# Substitutions in a minibinder against a SpoVG family protein

The target was a SpoVG family protein from Candidatus Saccharibacteria.

Target sequence: MTVSEVNITPVKPTDGLVAFANCVIDGQLYVGSLGVHQLLNGTGYRITYPTKRIGSRQLNYFHPVTKEAGKLIEQAVVAKCIELFERSDEQYDRHSKTTHTRT

Starting binder sequence: MSNYVLRKEFAFSKDDSVVELPNENDLSATLPKDATNLVFVFRVKKKGKKYVVFAQVALKPGSTLKDAFKKAEKKAEEFMKNL

The predicted pose of the binder on its target:
């Protein structure tokens, strides 16, 4: 299974939700509205699949049917979240030094 | 010893859409008029472990990036105390 075209849309943080994600599975199926949550201890990100309330139940619009598929999607989304929110190290040392001295 | 580094900043409008910031390195820059919130993403290191903190600050009219950043730093420092 191939996960591609991962896009992260930042949102105003609420209860750990920091973004929505979308991607393409096997170059064929667009999946969207994945919730991206930052773990409260600050160590990483997790994803949630969109649900709809029907009566007293919460039903997924879609979800992985294997642990392996779920892992591949989460790993691809999390990698893109790190790229977006934590930037590469290439240019940030100058910005970091300025920020560090303002404490 | 506290070790935190700013990695990214986002501004959000009232409808929660992302607003582009004019210059991330200029803390005296005036914030976009339609921005209502800023989020500063800090990388924190303590005892060899890395953490990420999303520090959100609500904006008042006339706020500067510097004013918002000072509030965000307090939130990052509070997080570090609880590690």
């Amino acid at each position: 299974m191939t996960v591609s075209e991962v896009n992260i849309t930042p949102v105003k943080p609420t209860d750990g939700l920091v973004a929505f994600a979308n991607c393409v599975i096997d170059g064929q199926l667009y999946v969207g509205s994945l919730g991206v949550h930052q773990l409260l201890n600050g160590t990483g990100y997790r994803i949630t699949y969109p649900t709809k309330r029907i009566g007293s139940r919460q039903l997924n619009y879609f979800h992985p049917v294997t642990k392996e598929a779920g892992k591949l999607i989460e790993q691809a989304v999390v990698a893109k979240c790190i790229e977006l929110f934590e930037r590469s190290d290439e240019q940030y040392d100058r910005h970091s030094k300025t920020t560090h001295t303002r404490t | 010893m506290s070790n935190y580094v700013l990695r990214k900043e986002f501004a959000f409008s009232k409808d929660d859409s992302v607003v582009e910031l004019p210059n991330e390195n200029d803390l005296s820059a005036t914030l976009p008029k339609d921005a209502t919130n800023l989020v500063f993403v800090f990388r924190v290191k303590k005892k060899g472990k890395k953490y990420v903190v999303f520090a959100q600050v609500a904006l008042k009219p006339g706020s500067t990036l510097k004013d918002a950043f000072k509030k965000a730093e307090k939130k990052a420092e509070e997080f570090m105390k609880n590690l």

All structures and binding outcomes described here were computed predictions, not measurements.

## Trial 1: N37->D

The predicted binding verdict on N37->D in the binder was an improvement. On strand 3, N37 had rested against target K12. Aspartate kept that contact and added a salt bridge, which probably explained the gain, although the pose also shifted. This variant became the current lead.

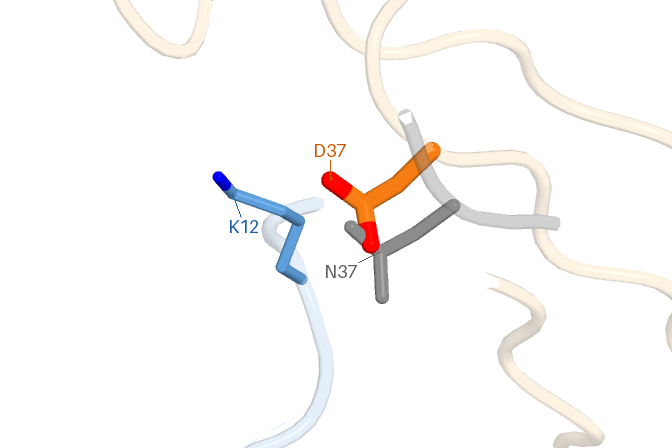
N37->D beside target K12, with the old side chain in gray, the new one in orange and the target in blue. The close-ups each come from a single predicted structure, whose polar contacts are dashed; the text follows the consensus of the predictions, so the two can differ.

## Trial 2: L6->I/E20->D

Predicted binding after L6->I/E20->D was worse than that of the current lead. On binder strand 1, isoleucine gained only a glancing contact with target Y92, while on strand 2 the shorter aspartate lost a marginal one with target L84. Binder V18 also left target P10. Neither substitution could be blamed alone, and both were dropped.

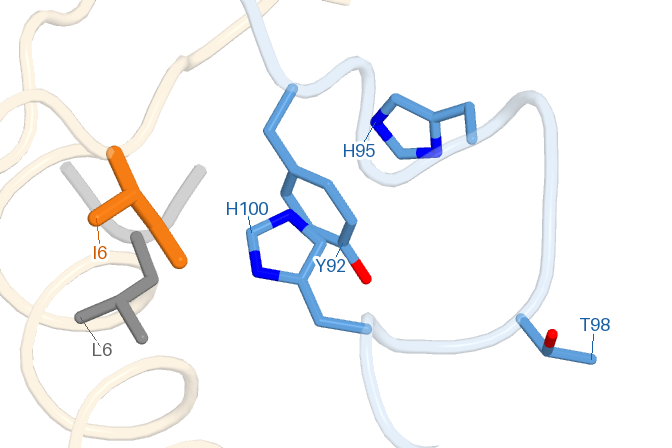
L6->I with target Y92, H95, T98 and H100.

## Trial 3: F10->Q

In the models, F10->Q appeared to compromise binding severely. On binder strand 1, F10 had nestled against target P10, L84 and F85, whereas glutamine only grazed P10. A polar amide was presumably a poor replacement for an aromatic ring on this hydrophobic patch.

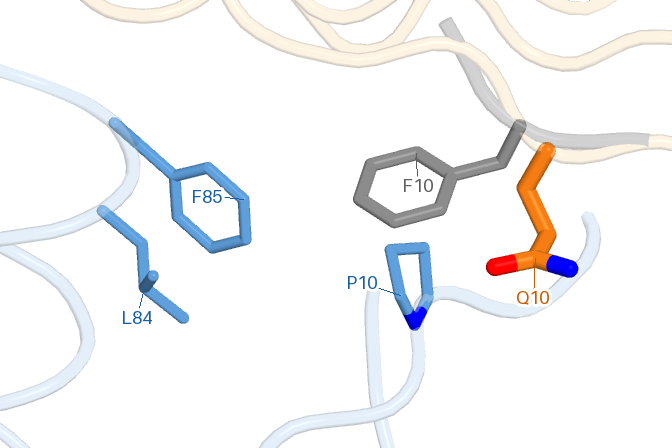
F10->Q with target P10, L84 and F85.

## Trial 4: E20->S/E73->M

With E20->S/E73->M, the binder was expected to hold the target less strongly. Its E20 had brushed target L84, and its helical E73 had brushed target T98. Neither replacement made a lasting contact, and the pose moved, but such faint contacts offered little explanation.

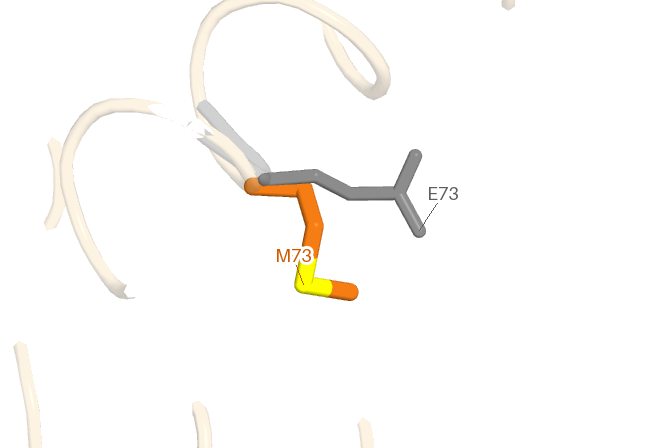
E73->M, with the old binder overlaid on the new pose and no target residue near enough to draw.

## Trial 5: R43->L

For R43->L, the computed verdict was much weaker binding, and the complex could no longer be modelled reliably. Binder R43, on strand 3, had no persistent contact in the current lead, although it had formed a salt bridge with target E86 in the starting design. Losing a positive charge near that acid may have mattered.

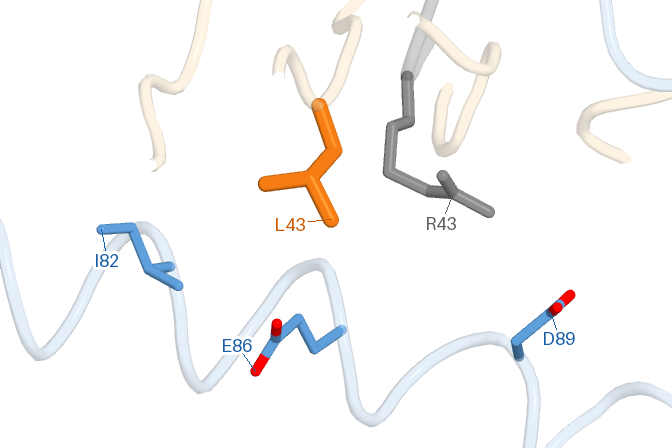
R43->L with target I82, E86 and D89.

## Trial 6: Q56->P

Modelled binding after Q56->P fell below that of the current lead. On binder strand 4, Q56 had leaned on target P13, which proline scarcely reached. Binder K8 also lost target L84 and F85 as the pose shifted. Proline lacks a backbone amide hydrogen and may have distorted the strand.

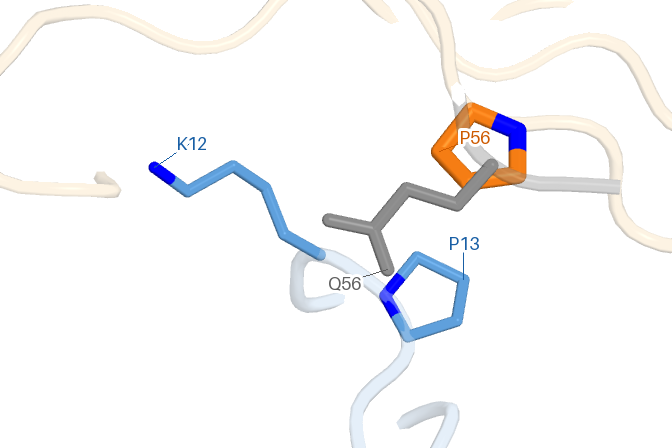
Q56->P with target K12 and P13.

## Trial 7: F12->L

According to the predictions, F12->L weakened binding greatly. On binder strand 1, F12 had spanned target P10, V11 and K12, but leucine no longer reached P10. Binder F10 also lost target L84. Hydrophobicity alone seemed insufficient here without the broad face of the ring.

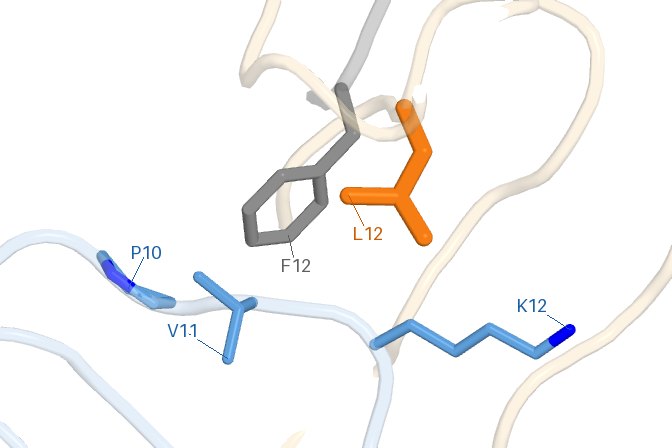
F12->L with target P10, V11 and K12.

## Trial 8: S2->Q/E77->L

A binder carrying S2->Q/E77->L was predicted to bind less strongly. Neither its loop position 2 nor its helical position 77 engaged the target consistently, before or after. The pose shifted and binder K8 left target L84 and F85, but the substituted residues' own contacts did not explain the decline.

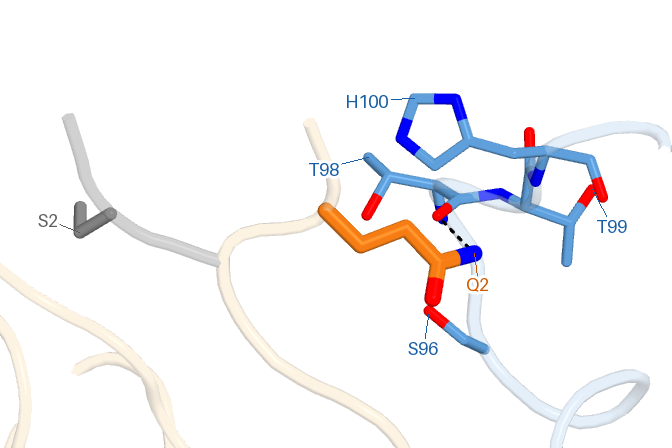
S2->Q with target S96, T98, T99 and H100, the old binder overlaid on the new pose.

## Trial 9: N3->Y/V41->M

The verdict on N3->Y/V41->M was poorer predicted binding. Tyrosine on binder strand 1 reached target T98, and methionine on strand 3 retained valine's contact with target F85. The binder's N-terminus gained backbone hydrogen bonds to target K97 and T99, while its K8 and Q56 lost target L84 and P13, respectively. The new contacts apparently did not offset the costs of the pair.

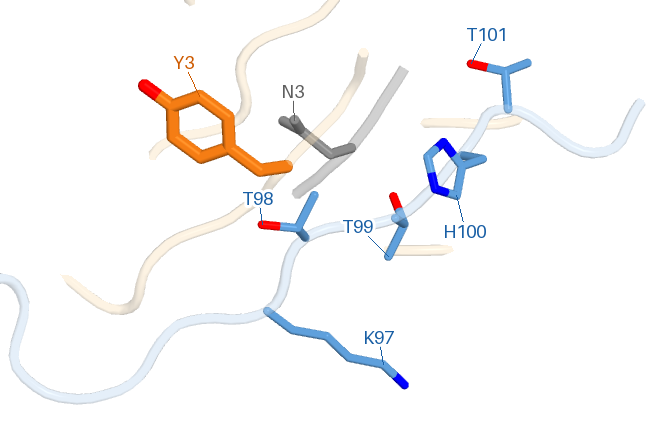
N3->Y with target residues K97 through T101.

## Trial 10: L6->S/F10->M

After L6->S/F10->M, computed binding was worse than the current lead's. On binder strand 1, serine met target D89, while methionine kept target P10 and F85 but lost L84. This fitted a preference for a ring at position 10, although the paired substitution left the cause uncertain.

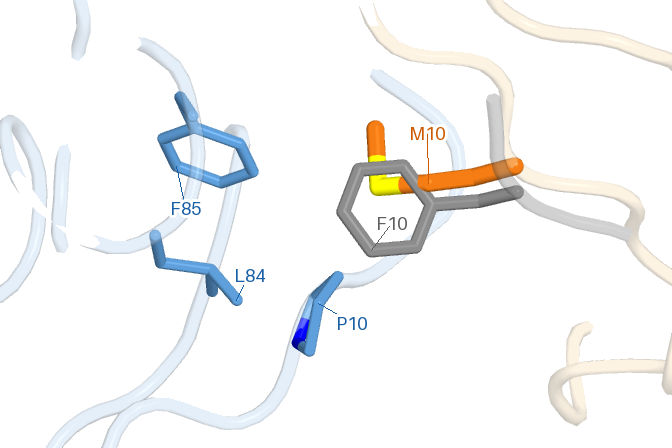
F10->M with target P10, L84 and F85.

## Trial 11: F54->Y

In the models, F54->Y appeared to damage binding badly. On binder strand 4, F54 had sat among target V18, Q38, Y45 and F85. Tyrosine hydrogen-bonded to Y45 but lost F85, as did binder V41. Accommodating the hydroxyl probably cost more in hydrophobic packing than the new bond returned.

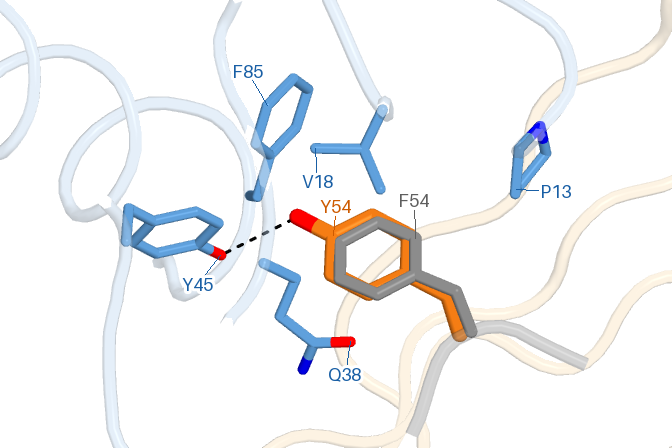
F54->Y with target P13, V18, Q38, Y45 and F85.

## Trial 12: N3->H

With N3->H, the binder was expected to bind about as strongly as the current lead. Histidine on strand 1 reached target T98, and backbone hydrogen bonds to target K97 and T99 appeared again. Engaging this C-terminal stretch seemed to add little, and the substitution was not kept.

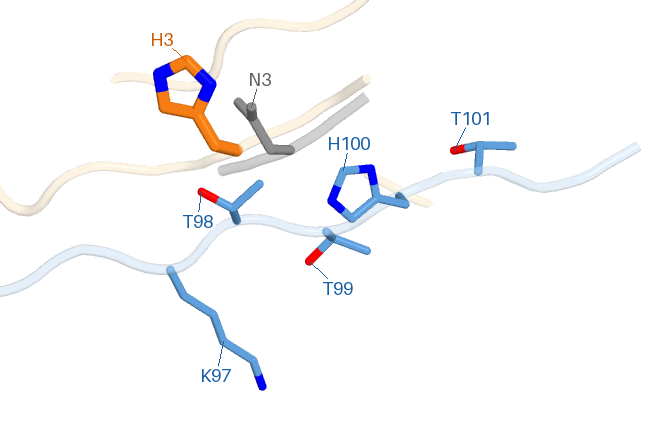
N3->H with target residues K97 through T101.

## Trial 13: E24->I

For E24->I, the predicted verdict was essentially unchanged binding. This binder loop position, previously without a stable contact, now lay against target H95 and formed a backbone hydrogen bond to it. Binder Q56 meanwhile lost target P13, perhaps cancelling the gain. The current lead was retained.

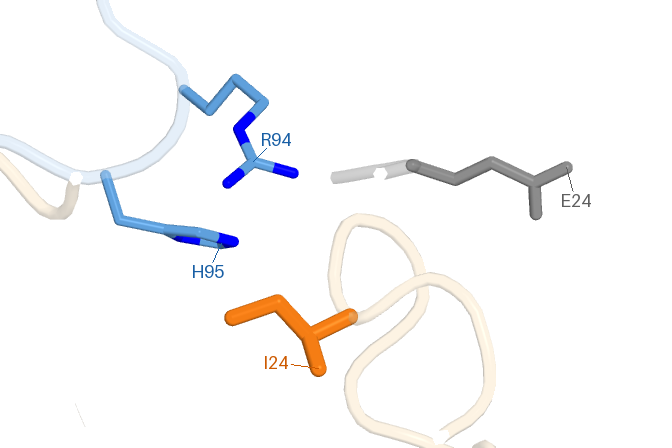
E24->I with target R94 and H95, the old binder overlaid on the new pose.

## Trial 14: F54->P

Predicted binding after F54->P was far worse than that of the current lead, and no dependable placement of the binder emerged. Proline removed the ring that had contacted target V18, Q38, Y45 and F85, and may also have disrupted binder strand 4.

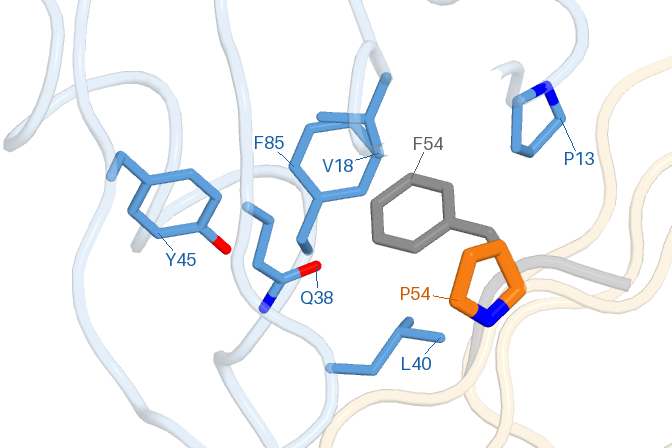
F54->P with target P13, V18, Q38, L40, Y45 and F85.

## Trial 15: V52->T

According to the predictions, V52->T boosted binding. On binder strand 4, threonine preserved valine's backbone hydrogen bonds to target Q38 and G42 and its contact with target E86, while adding a hydrogen bond to E86. A similarly shaped side chain bearing a hydroxyl probably suited this acidic neighbour better. The substitution joined N37->D in the current lead.

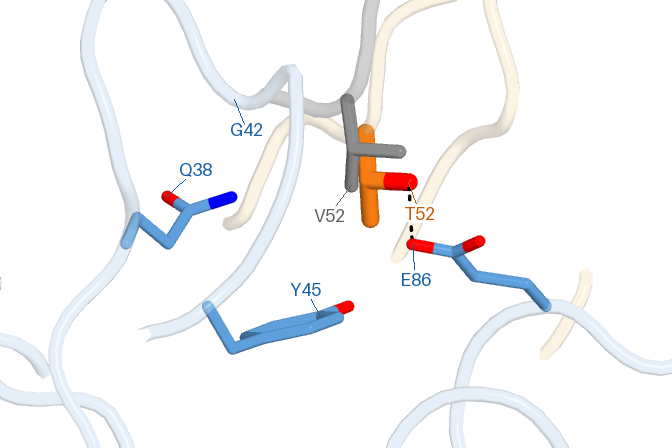
V52->T with target Q38, G42, Y45 and E86.

## Trial 16: M80->I

A binder carrying M80->I was predicted to bind about as strongly as before. This helical position merely traded a faint contact with target T99 for one with target T101, suggesting a peripheral role. The substitution was not carried forward.

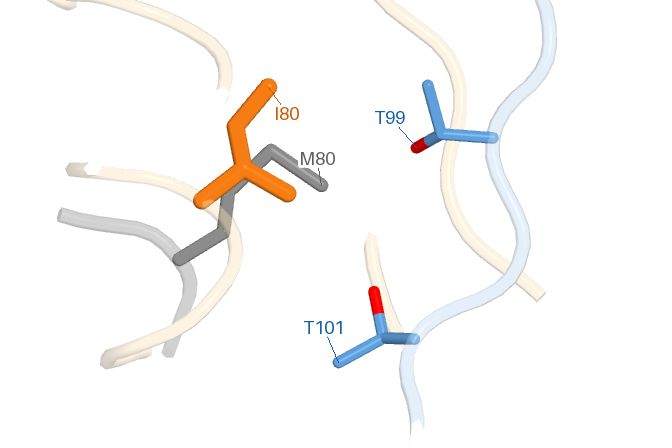
M80->I with target T99 and T101.

## Trial 17: R43->H

The computed verdict on R43->H was a large loss of binding. In the current lead, binder R43 again formed a salt bridge with target E86. Histidine still touched E86 and hydrogen-bonded to its backbone, but the bridge disappeared. Together with the leucine result, this suggested a need for arginine's reach and positive charge.

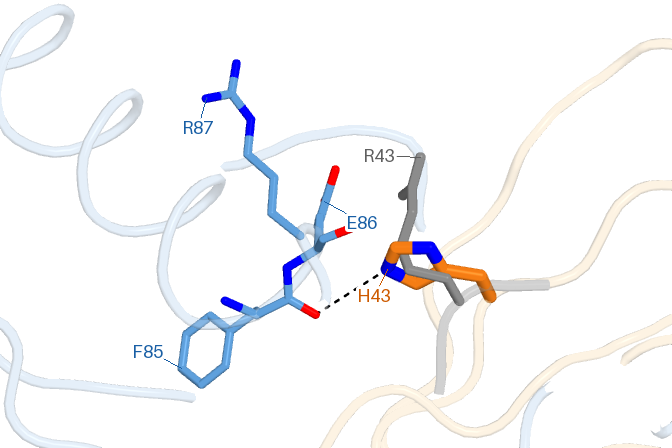
R43->H with target F85, E86 and R87.

## Trial 18: F54->A/K81->H

Modelled binding after F54->A/K81->H fell far below that of the current lead, and the binder could not be placed with confidence. Its helical K81 had made no sustained target contact, so removal of the F54 ring was the likelier cause, though this trial did not isolate it.

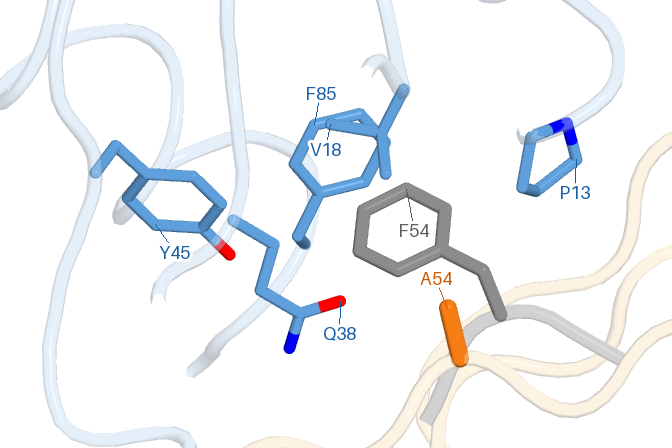
F54->A with target P13, V18, Q38, Y45 and F85.

## Trial 19: D34->G/Y51->H

In the models, D34->G/Y51->H appeared to strengthen binding. On binder strand 4, histidine exchanged tyrosine's packing against target N41 and T43 for a hydrogen bond to the N41 backbone, and binder N23 gained target Y92. Binder loop position 34 had no regular target contact in either form. The new bond or glycine's backbone freedom could have helped, and both substitutions were kept.

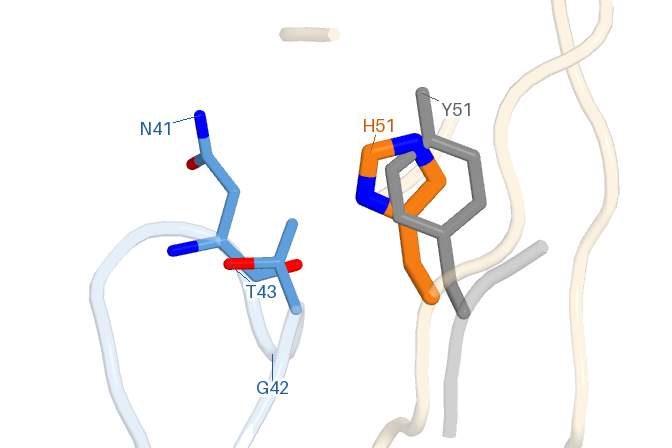
Y51->H with target N41, G42 and T43.

## The final design and what the target wants

The best design combined D34->G/N37->D/Y51->H/V52->T. It had a confidently modelled interface and was predicted to bind far better than the starting binder.

Final binder sequence: MSNYVLRKEFAFSKDDSVVELPNENDLSATLPKGATDLVFVFRVKKKGKKHTVFAQVALKPGSTLKDAFKKAEKKAEEFMKNL

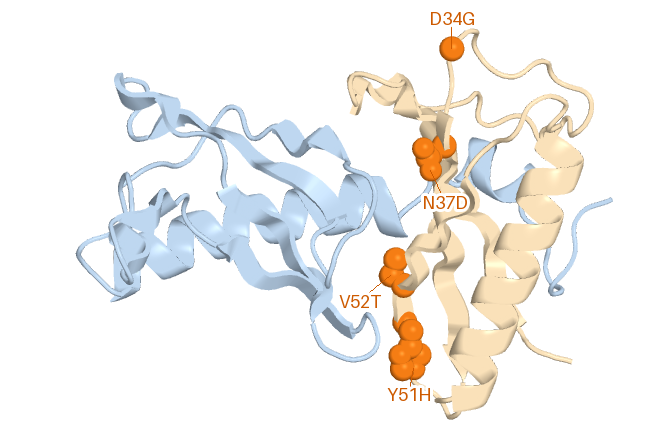
The final complex, with the target in pale blue, the binder in pale orange and side chains differing from the start as orange spheres.

The predictions favored phenylalanine at binder positions 10, 12 and 54. F10 covered target P10, L84 and F85, F12 lay along target P10 to K12, and F54 fitted among target V18, Q38, Y45 and F85.

Around these rings, they favored complementary polar groups on the binder: aspartate at 37 for target K12, and arginine at 43 with threonine at 52 for target E86. Histidine at 51, bonded to the backbone of target N41, was also favored, though tested only alongside glycine at 34.

The predictions disfavored replacing the rings, even with leucine at 12 or tyrosine at 54, removing the arginine at 43, and placing proline in strand 4. Extra contacts from binder positions 3 and 24 to the target's C-terminal region brought no predicted benefit.